# Nanobody substitutions against a Campylobacterota CRISPR type III-associated protein

The target is a CRISPR type III-associated protein domain-containing protein from Campylobacterota.

Target sequence: MKYKITFLDYWHLSSGLSGGAKYDSSVVKDSLGFPYVPGKTIKGLLREYASGDLLRVCFGESGDNEGKCHFGNAVLKQATKDKIGNNQQYLFDFVSSTKIDENGVAETGSLREIEVVIPLTLYGSIDGIPETFKEEMRRLLKNIKRMGLNRTRGLGRCEVQVIGGE

Starting nanobody, numbered sequentially along the chain: QVQLVESGGGLVQAGGSLRLSCAASGFRLRNYINAWYRQAPGKEREWVAAISRSGRITRYADSVKGRFTISRDNAKNTVYLQMNSLKPEDTAVYYCNVRKRDTLFGLEEYWGQGTQVTVSA

Folding the sequences together gives this model.
Amino acid sequence: MKYKITFLDYWHLSSGLSGGAKYDSSVVKDSLGFPYVPGKTIKGLLREYASGDLLRVCFGESGDNEGKCHFGNAVLKQATKDKIGNNQQYLFDFVSSTKIDENGVAETGSLREIEVVIPLTLYGSIDGIPETFKEEMRRLLKNIKRMGLNRTRGLGRCEVQVIGGE
Amino acid sequence: QVQLVESGGGLVQAGGSLRLSCAASGFRLRNYINAWYRQAPGKEREWVAAISRSGRITRYADSVKGRFTISRDNAKNTVYLQMNSLKPEDTAVYYCNVRKRDTLFGLEEYWGQGTQVTVSA
Repeated sequence: MKYKITFLDYWHLSSGLSGGAKYDSSVVKDSLGFPYVPGKTIKGLLREYASGDLLRVCFGESGDNEGKCHFGNAVLKQATKDKIGNNQQYLFDFVSSTKIDENGVAETGSLREIEVVIPLTLYGSIDGIPETFKEEMRRLLKNIKRMGLNRTRGLGRCEVQVIGGE
Repeated sequence: QVQLVESGGGLVQAGGSLRLSCAASGFRLRNYINAWYRQAPGKEREWVAAISRSGRITRYADSVKGRFTISRDNAKNTVYLQMNSLKPEDTAVYYCNVRKRDTLFGLEEYWGQGTQVTVSA
């Protein structure tokens, strides 16, 4: 099953490289510096809403990640990567955020910057889906409306469309 | 008039250091991300380093990581590239770039004219 993700906002999927730096929040990038959505992120989002036999068969049980389905990375088209060339840095920005306390008031001195990706369209796949579960998997994909950091604060809105049905 | 002016280029021996400066006039750098690019003869322009508006986040190309340091002084309206342990492969024209994205007005971007850096063996 092939799908595309159209991001409507700036988005941030953490690389984990900033774990040792207080304010260095990196986005995930491939070895050539292009942003992507890891297959494990897609799997996690879909697992949140999967139930019954689909969950057990495609995603696997707790302590066992050997579900039948393979969740590929969602990536830029090769033609788009070719047009970008060595200009990958134009795909990124640094945006400000302010930490809000429990009273809805901005904390003094809490201004932070995070790395984000501009709105893009990415292409991914899920392989090994049994025929009996394909319609349910399509519905789960179409229900993804947001992903990544600050999902409730105006980052990461997206639309997912299944391509070619199969 | 809006201008970016690079300075601090020149000829240096391998292993030496240079500090490039990029001064803005006619606008405030604090609202812009800075990046440095370089272009060697017969090659495409390549990204070198980037710094966020506050200066808190920096990024470097693998070829310069650990040798170059990007910085900014928003009060002086100037950005810098400290280049240490220079190699002949660093020989290029270095360009200062600043950019700001606005959801209503799109990409606003300025380039300097470039400054030559030549590293002799």

All structures and outcomes here are computational predictions, and real binding may differ.

## Round 1: I33S + R53G + R99V

The binder's Ile33 (CDR1) rested against target Phe94. Arg53 (CDR2) formed a salt bridge with target Asp93 and hydrogen bonds with Phe94 and Glu113, while Arg99 (CDR3) touched target Tyr90 and bonded to the backbone of Gln89 and Phe92.

The modelled interaction became much weaker, and the starting design remained the baseline. The variant could not be placed reliably, perhaps because shortening all three side chains stripped away both packing and polar anchors.

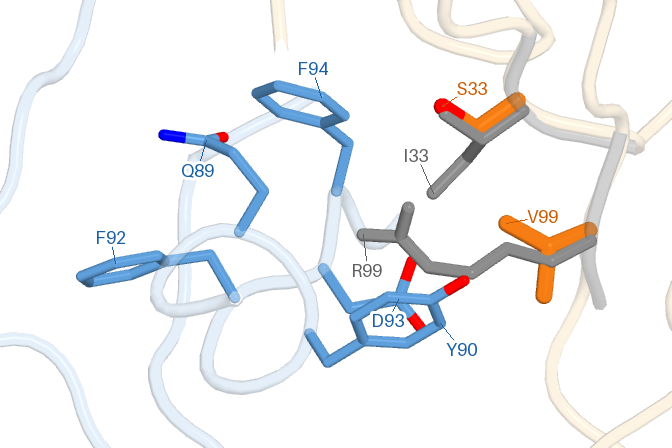
R99V and I33S overlaid on the baseline pose near target Gln89, Tyr90 and Phe94, with old side chains gray, new ones orange and target residues blue. In every panel, a dashed line is a polar contact in that particular model; some don't hold up in repeat predictions, and the text doesn't count them.

## Round 2: S54L + R101W + E109I

In CDR2, Ser54 hydrogen-bonded to target Glu113 through both backbone and side chain. In CDR3, Arg101 bonded to the target's Tyr90 backbone and touched Ile118, and Glu109 lay against Tyr90 and bonded to it.

These substitutions were predicted to diminish binding sharply and were dropped. No dependable pose emerged. Each put a hydrophobic side chain in place of a hydrogen-bonding one, probably leaving polar target groups without partners.

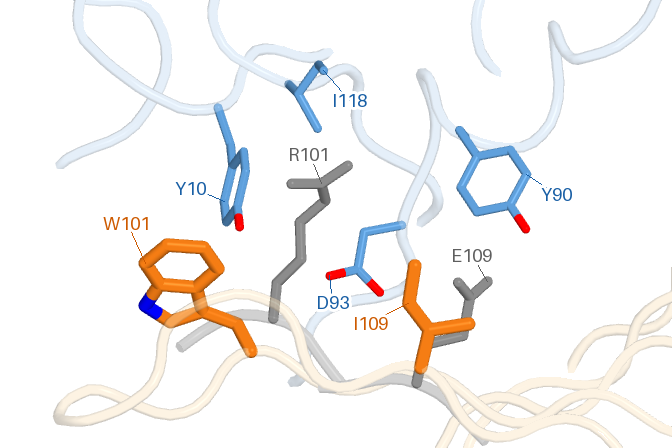
R101W and E109I superimposed on the baseline pose beside target Tyr10, Tyr90, Asp93 and Ile118.

## Round 3: S52V + R59Y + E109L

The binder's Ser52 and Arg59, both in CDR2, touched target Phe94. Ser52 also bonded to target Glu113, and Arg59 to Ser26 and, by a salt bridge, Glu115. Binder Glu109 held target Tyr90.

The baseline stood, because the modelled interaction was far weaker and its geometry uncertain. Valine and leucine have no hydrogen-bonding side chains, and tyrosine lacks arginine's charge, so any of the three could have contributed.

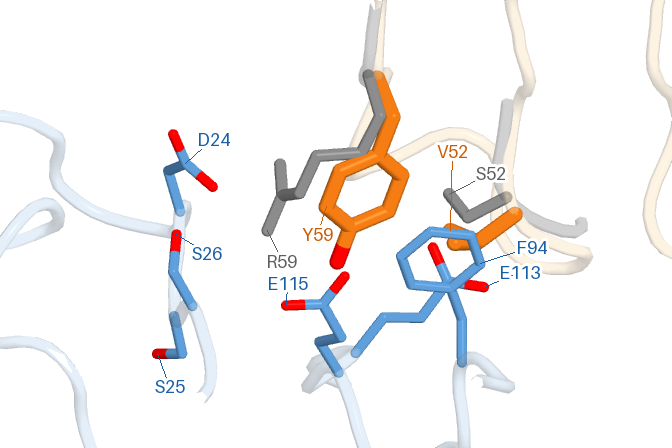
R59Y and S52V laid over the baseline pose near target Ser26, Phe94, Glu113 and Glu115.

## Round 4: R56S + T103E + L107F

Arg56 in CDR2 reached the backbone of target Leu111. In CDR3, Leu107 leaned on target Tyr90, and Thr103 had no persistent contact.

The trio was predicted to boost binding and became the baseline. Binder Ser56 now hydrogen-bonded to target Glu113, Phe107 kept the Tyr90 contact, and Glu103 stayed clear of the target. A short hydroxyl beside the carboxylate and an aromatic ring against tyrosine were both plausible gains, but neither was tested alone.

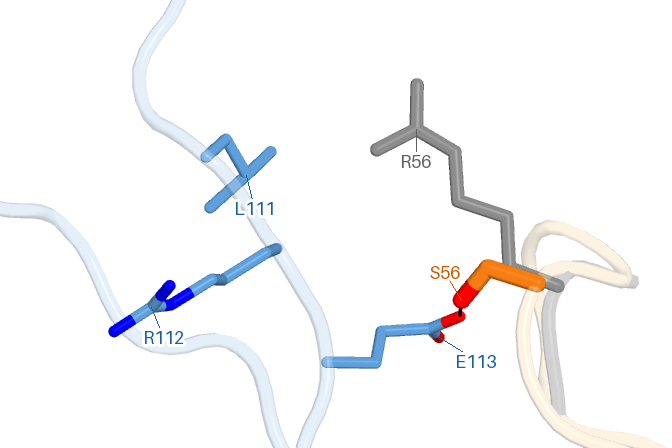
R56S beside target Leu111, Arg112 and Glu113.

## Round 5: S52N + S54G + F107L

The binder's Ser52 and Ser54 both bonded to target Glu113, with Ser52 also touching Phe94. Binder Phe107 sat against target Tyr90.

A much weaker modelled interaction, without a trustworthy pose, left the baseline unchanged. Leu107 had been compatible with the starting complex, so suspicion fell mainly on CDR2, where asparagine may have crowded the site or glycine loosened the loop.

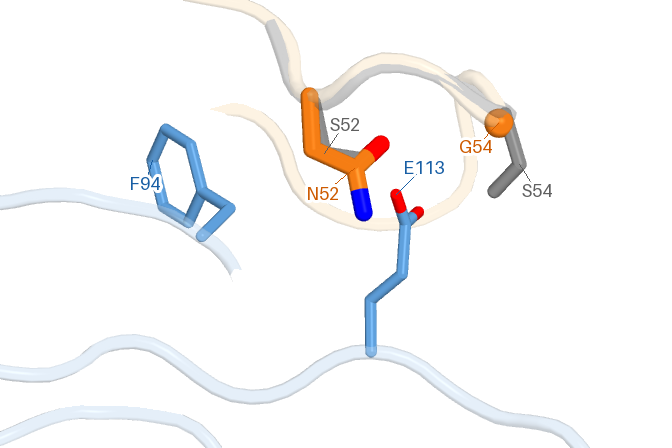
S52N and S54G mapped onto the baseline pose next to target Phe94 and Glu113.

## Round 6: R53P + S54A + D102L

Binder Arg53 paired with target Asp93 and bonded to Phe94 and Glu113, and Ser54 also bonded to Glu113. Asp102 in CDR3 had no lasting contact.

The modelled interaction grew stronger, and all three substitutions were carried forward. Pro53 settled against target Phe94, Ala54 touched Glu113 and kept the backbone bond to it, and Leu102 made no steady contact. Binder Ser56 added a backbone bond to Glu113, while Arg101 took over the Asp93 salt bridge. Proline may have stiffened CDR2 in a useful shape, with the Ser54 hydroxyl dispensable in that setting.

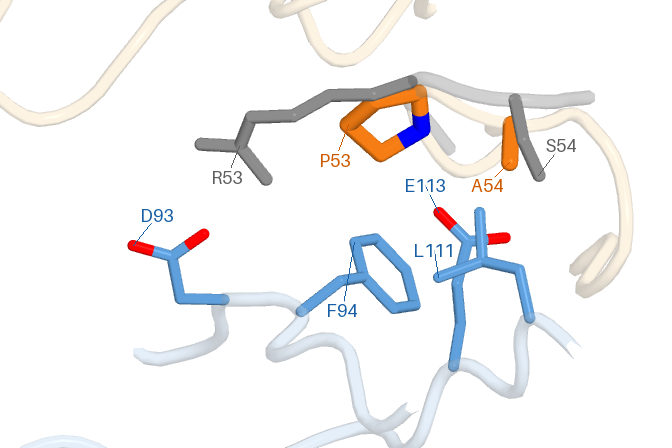
R53P and S54A with target Asp93, Phe94, Leu111 and Glu113.

## Round 7: A54K + I57K + E109V

In CDR2, Ala54 lay against target Glu113, and Ile57 touched target Ser25, Phe94, Glu113 and Ile114. Binder Glu109 still bonded to target Tyr90.

Predicted binding was greatly diminished, with no reliable placement, and the variant was discarded. Although lysine complements glutamate in charge, long side chains may not have fitted this close to the target. Valine also removed the group that bonded to Tyr90.

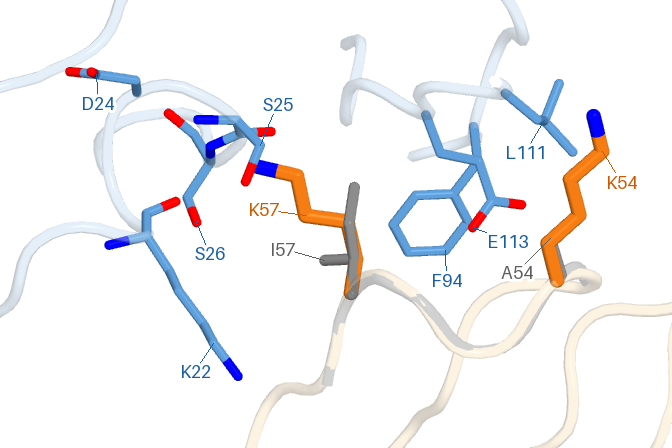
I57K and A54K overlaid on the baseline pose near target Asp24, Ser25, Phe94 and Glu113.

## Round 8: S56A + R99D + L104R

Binder Ser56 bonded to target Glu113, and Arg99 touched target Tyr90 and bonded to the Gln89 backbone. Leu104 in CDR3 covered target Ile118 and Pro119.

This combination made the modelled interaction far weaker and was not kept. With the pose unresolved, candidate causes included the lost hydroxyl, an acid facing a backbone carbonyl, and a charge on a hydrophobic patch.

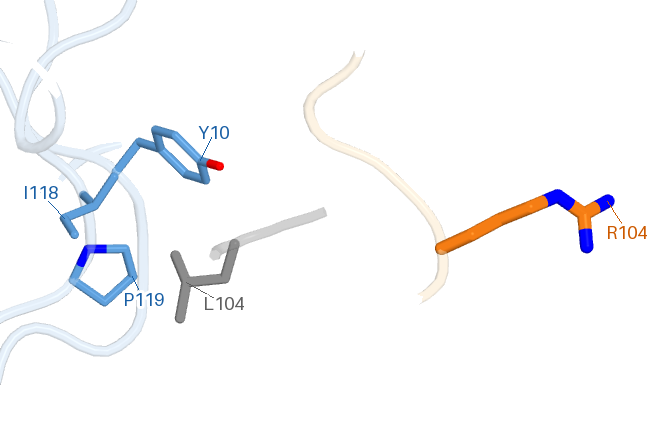
L104R superimposed on the baseline pose by target Tyr10, Ile118 and Pro119.

## Round 9: N34A + I57A + G106K

Binder Ile57 spanned target Ser25, Phe94, Glu113 and Ile114. Neither Asn34 in CDR1 nor Gly106 in CDR3 touched the target consistently.

A predicted boost in binding made this the new baseline. Ala57 retained only the Phe94 and Glu113 contacts, Ala34 and Lys106 had no steady partners, and binder Arg101 lost a contact with target Tyr10. Around target Glu113, however, binder Ser52 gained packing, Gly55 bonded through its backbone, and Ser56 reached the target's backbone. The smaller residue 57 may have let CDR2 sit closer, though the other substitutions could have helped indirectly.

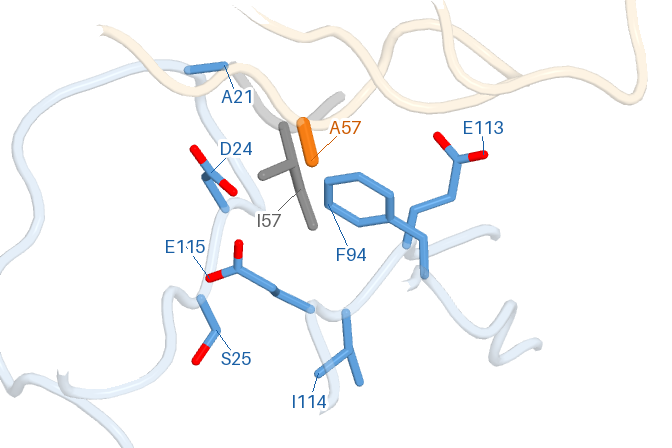
I57A among target Ser25, Phe94, Glu113 and Ile114.

## Round 10: A54N + R101Y + F105I

Binder Ala54 adjoined target Glu113. Arg101 bonded to the backbone of target Tyr90 and Phe92 and paired with Asp93, while Phe105 in CDR3 touched target Ile118.

The modelled interaction weakened drastically, so the baseline stayed. No convincing pose was found. Tyrosine could not reproduce arginine's salt bridge, and asparagine may have been too large at position 54.

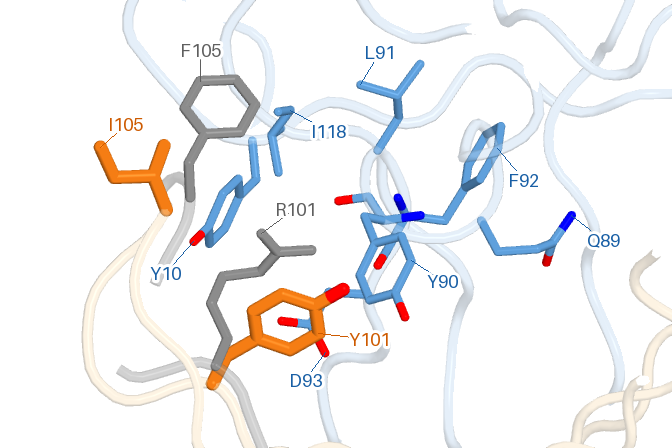
R101Y and F105I laid over the baseline pose near target Tyr90, Phe92, Asp93 and Ile118.

## Round 11: A54L + R59I + F107H

Binder Arg59 now bridged target Asp24 and Glu115, bonded to the Ser25 backbone and touched Ser26, despite the like charge of Lys29 nearby. Binder Ala54 and Phe107 met target Glu113 and Tyr90, respectively.

The set was predicted to diminish binding severely and was set aside, its pose undetermined. Isoleucine offered nothing to the acidic pair, a likely cost, and bulk at position 54 or polarity at 107 may have added to it.

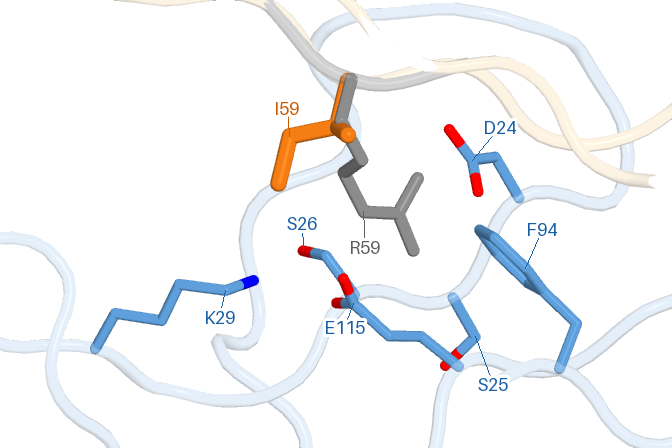
R59I mapped onto the baseline pose among target Asp24, Ser25, Ser26, Lys29 and Glu115.

## Round 12: R59Y + R99V + R101V

These binder arginines served different target residues: Arg59 held Asp24 and Glu115, Arg99 held Gln89 and Tyr90, and Arg101 held Tyr90, Phe92 and Asp93.

Without them the modelled interaction was far weaker, and the baseline was retained. The variant had no credible pose, probably reflecting the combined loss of salt bridges and bonds to the target's backbone.

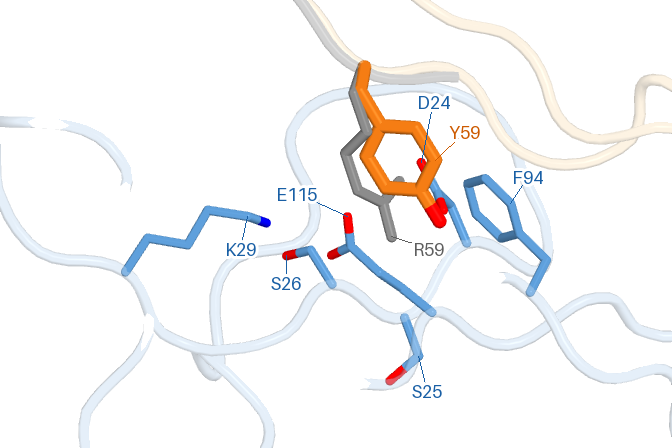
R59Y overlaid on the baseline pose near target Asp24, Lys29, Phe94 and Glu115.

## Round 13: S56D + R101H + L104F

Binder Ser56 bonded to both the backbone and side chain of target Glu113. Arg101 engaged target Tyr90, Phe92 and Asp93, and Leu104 lay over target Ile118 and Pro119.

Predicted binding diminished, and the substitutions were not adopted. Asp56 kept a backbone bond but brought its negative charge close to target Glu113. His101 still bonded to the Phe92 backbone but touched Asp93 without a salt bridge, and Phe104 lost steady contact. Binder Arg99 picked up a bond to the Phe92 backbone, apparently too little to offset the repulsion and losses.

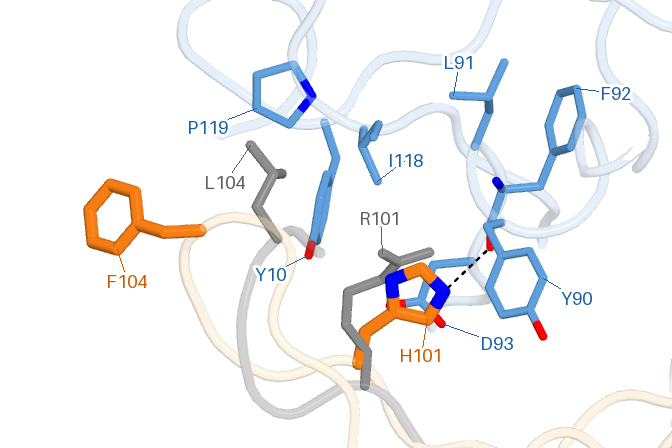
R101H and L104F with target Tyr90, Phe92, Asp93, Ile118 and Pro119.

## Round 14: R28I + L104V + F107I

Arg28 in CDR1 had no regular target partner. Binder Leu104 touched target Ile118 and Pro119, and Phe107 touched Tyr90.

The modelled interaction was essentially unchanged, and the baseline remained. Ile28 stayed out of contact, Val104 added target Tyr10 to leucine's partners, and Ile107 still met Tyr90. Binder Arg101 also gained contact with Tyr10 and Ile118. Both hydrophobic CDR3 positions seemed to tolerate branched aliphatic replacements.

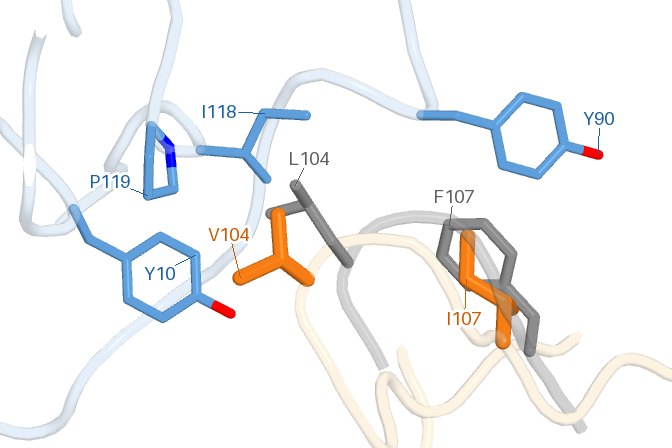
L104V and F107I against target Tyr10, Tyr90, Ile118 and Pro119.

## Round 15: G55D + L104V + F107S

The backbone of binder Gly55 bonded to target Glu113. Binder Leu104 and Phe107 covered the target's Ile118–Pro119 patch and Tyr90, respectively.

Binding was predicted to diminish steeply, and nothing was carried forward. The pose was unreliable. Since Val104 had just been tolerated, the likelier causes were an acid beside target Glu113 or a serine too small to cover Tyr90.

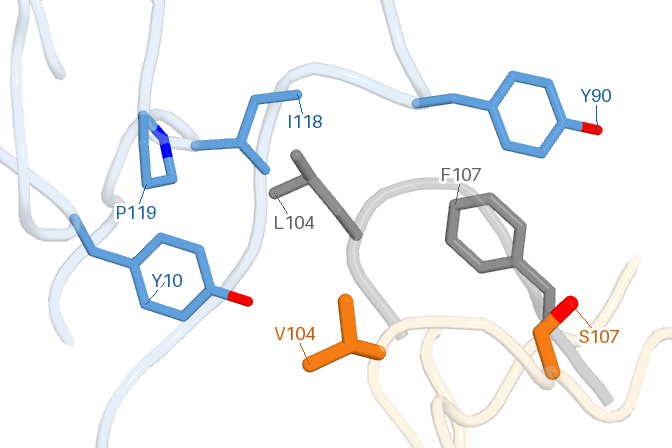
L104V and F107S superimposed on the baseline pose near target Tyr10, Tyr90, Ile118 and Pro119.

## Round 16: S52M + R101G + F107Y

Binder Ser52 nestled against target Phe94 and Glu113, bonding to the latter. Arg101 anchored CDR3 to target Tyr90, Phe92 and Asp93, and Phe107 touched Tyr90.

The baseline held against a much weaker modelled interaction with no settled pose. Methionine probably crowded serine's site, and glycine removed the arginine anchor entirely. The effect of the conservative F107Y could not be separated from these.

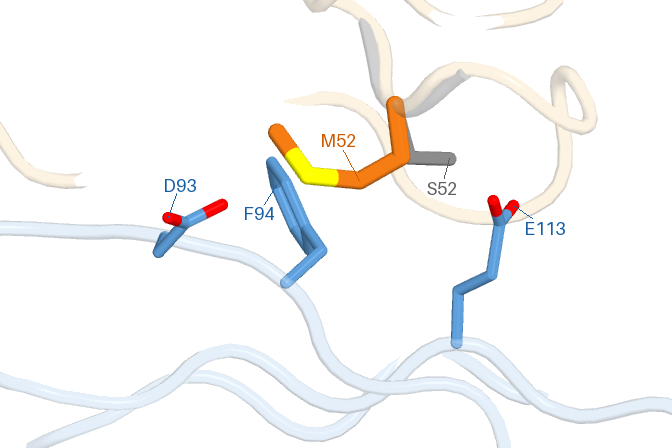
S52M laid over the baseline pose beside target Asp93, Phe94 and Glu113.

## Round 17: I33L + G55S + N97Y

Binder Ile33 touched target Asp93 and Phe94, Gly55 bonded to target Glu113, and Asn97 in CDR3 only grazed target Tyr90.

The modelled interaction weakened, leaving the baseline in place. Tyr97 lay against target Tyr90 and bonded to it, and binder Arg99 gained a bond to the Phe92 backbone. However, Leu33 lost Asp93, Ser55 merely brushed Glu113, and binder Pro53 and Glu109 lost their packing against Phe94 and Tyr90, respectively. Disturbing the existing fit apparently outweighed the new contacts.

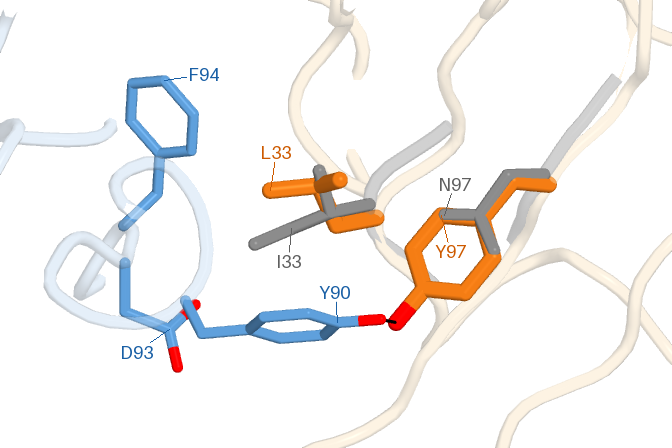
I33L and N97Y with target Tyr90, Asp93 and Phe94.

## Round 18: G55M + A57Y + R101V

Binder Gly55 and Ala57 sat close to target Glu113, with Ala57 also touching Phe94. Arg101 bonded to the target's Tyr90 and Phe92 backbone and paired with Asp93.

These substitutions were predicted to diminish binding greatly and were dropped. No well-defined pose remained. Bulk in the compact CDR2 loop and loss of the arginine were both plausible causes.

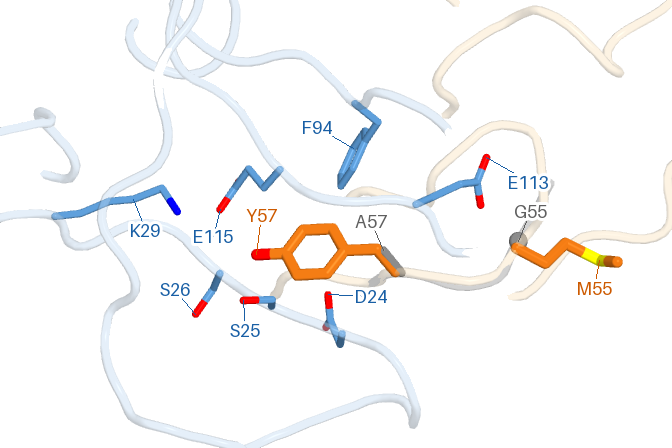
A57Y and G55M mapped onto the baseline pose near target Ser25, Phe94, Glu113 and Glu115.

## The final design

The best design came from round 9 and combined N34A + R53P + S54A + R56S + I57A + D102L + T103E + G106K + L107F. Its modelled interaction was far stronger than the starting nanobody's, and its interface was predicted with confidence.

Final sequence: QVQLVESGGGLVQAGGSLRLSCAASGFRLRNYIAAWYRQAPGKEREWVAAISPAGSATRYADSVKGRFTISRDNAKNTVYLQMNSLKPEDTAVYYCNVRKRLELFKFEEYWGQGTQVTVSA

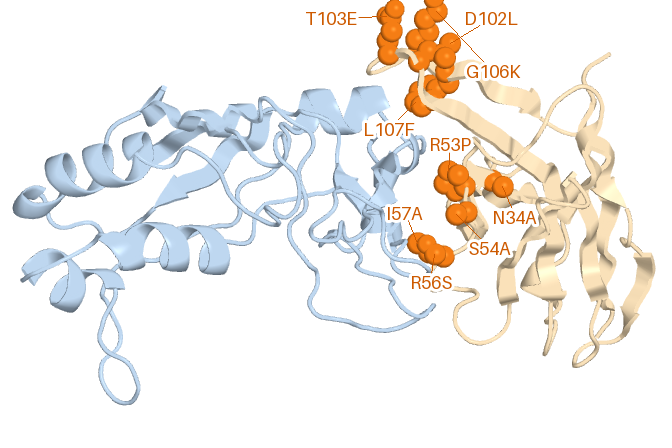
The final complex, with the target pale blue, the binder pale orange and side chains that differ from the start as orange spheres.

## What the predictions favored

Because substitutions always came in groups, these preferences were inferred from patterns across rounds.

Around target Glu113 and Phe94, the predictions favored a compact CDR2: serine at binder positions 52 and 56, proline at 53, alanine at 54 and 57, and glycine at 55. This loop supplied backbone and hydroxyl hydrogen bonds, with Ile33 alongside on Phe94.

Arginine was preferred at binder position 59 for target Asp24 and Glu115, at 99 for the Gln89 backbone, and at 101 for Asp93 and the neighboring backbone. Every variant replacing one of them had weaker predicted binding.

Target Tyr90 was best served by Glu109 and a hydrophobic phenylalanine or isoleucine at binder position 107. The Ile118–Pro119 patch suited leucine or valine at 104, with Phe105 beside it. Framework Glu44 and Trp47 contacted target Asn86 and Gln89 but were never varied.

The predictions argued against added bulk at binder positions 52, 54, 55 and 57, acids at 55 and 56, charge at 104, small or polar residues at 107, and trading the anchoring arginines or Glu109 for hydrophobic side chains.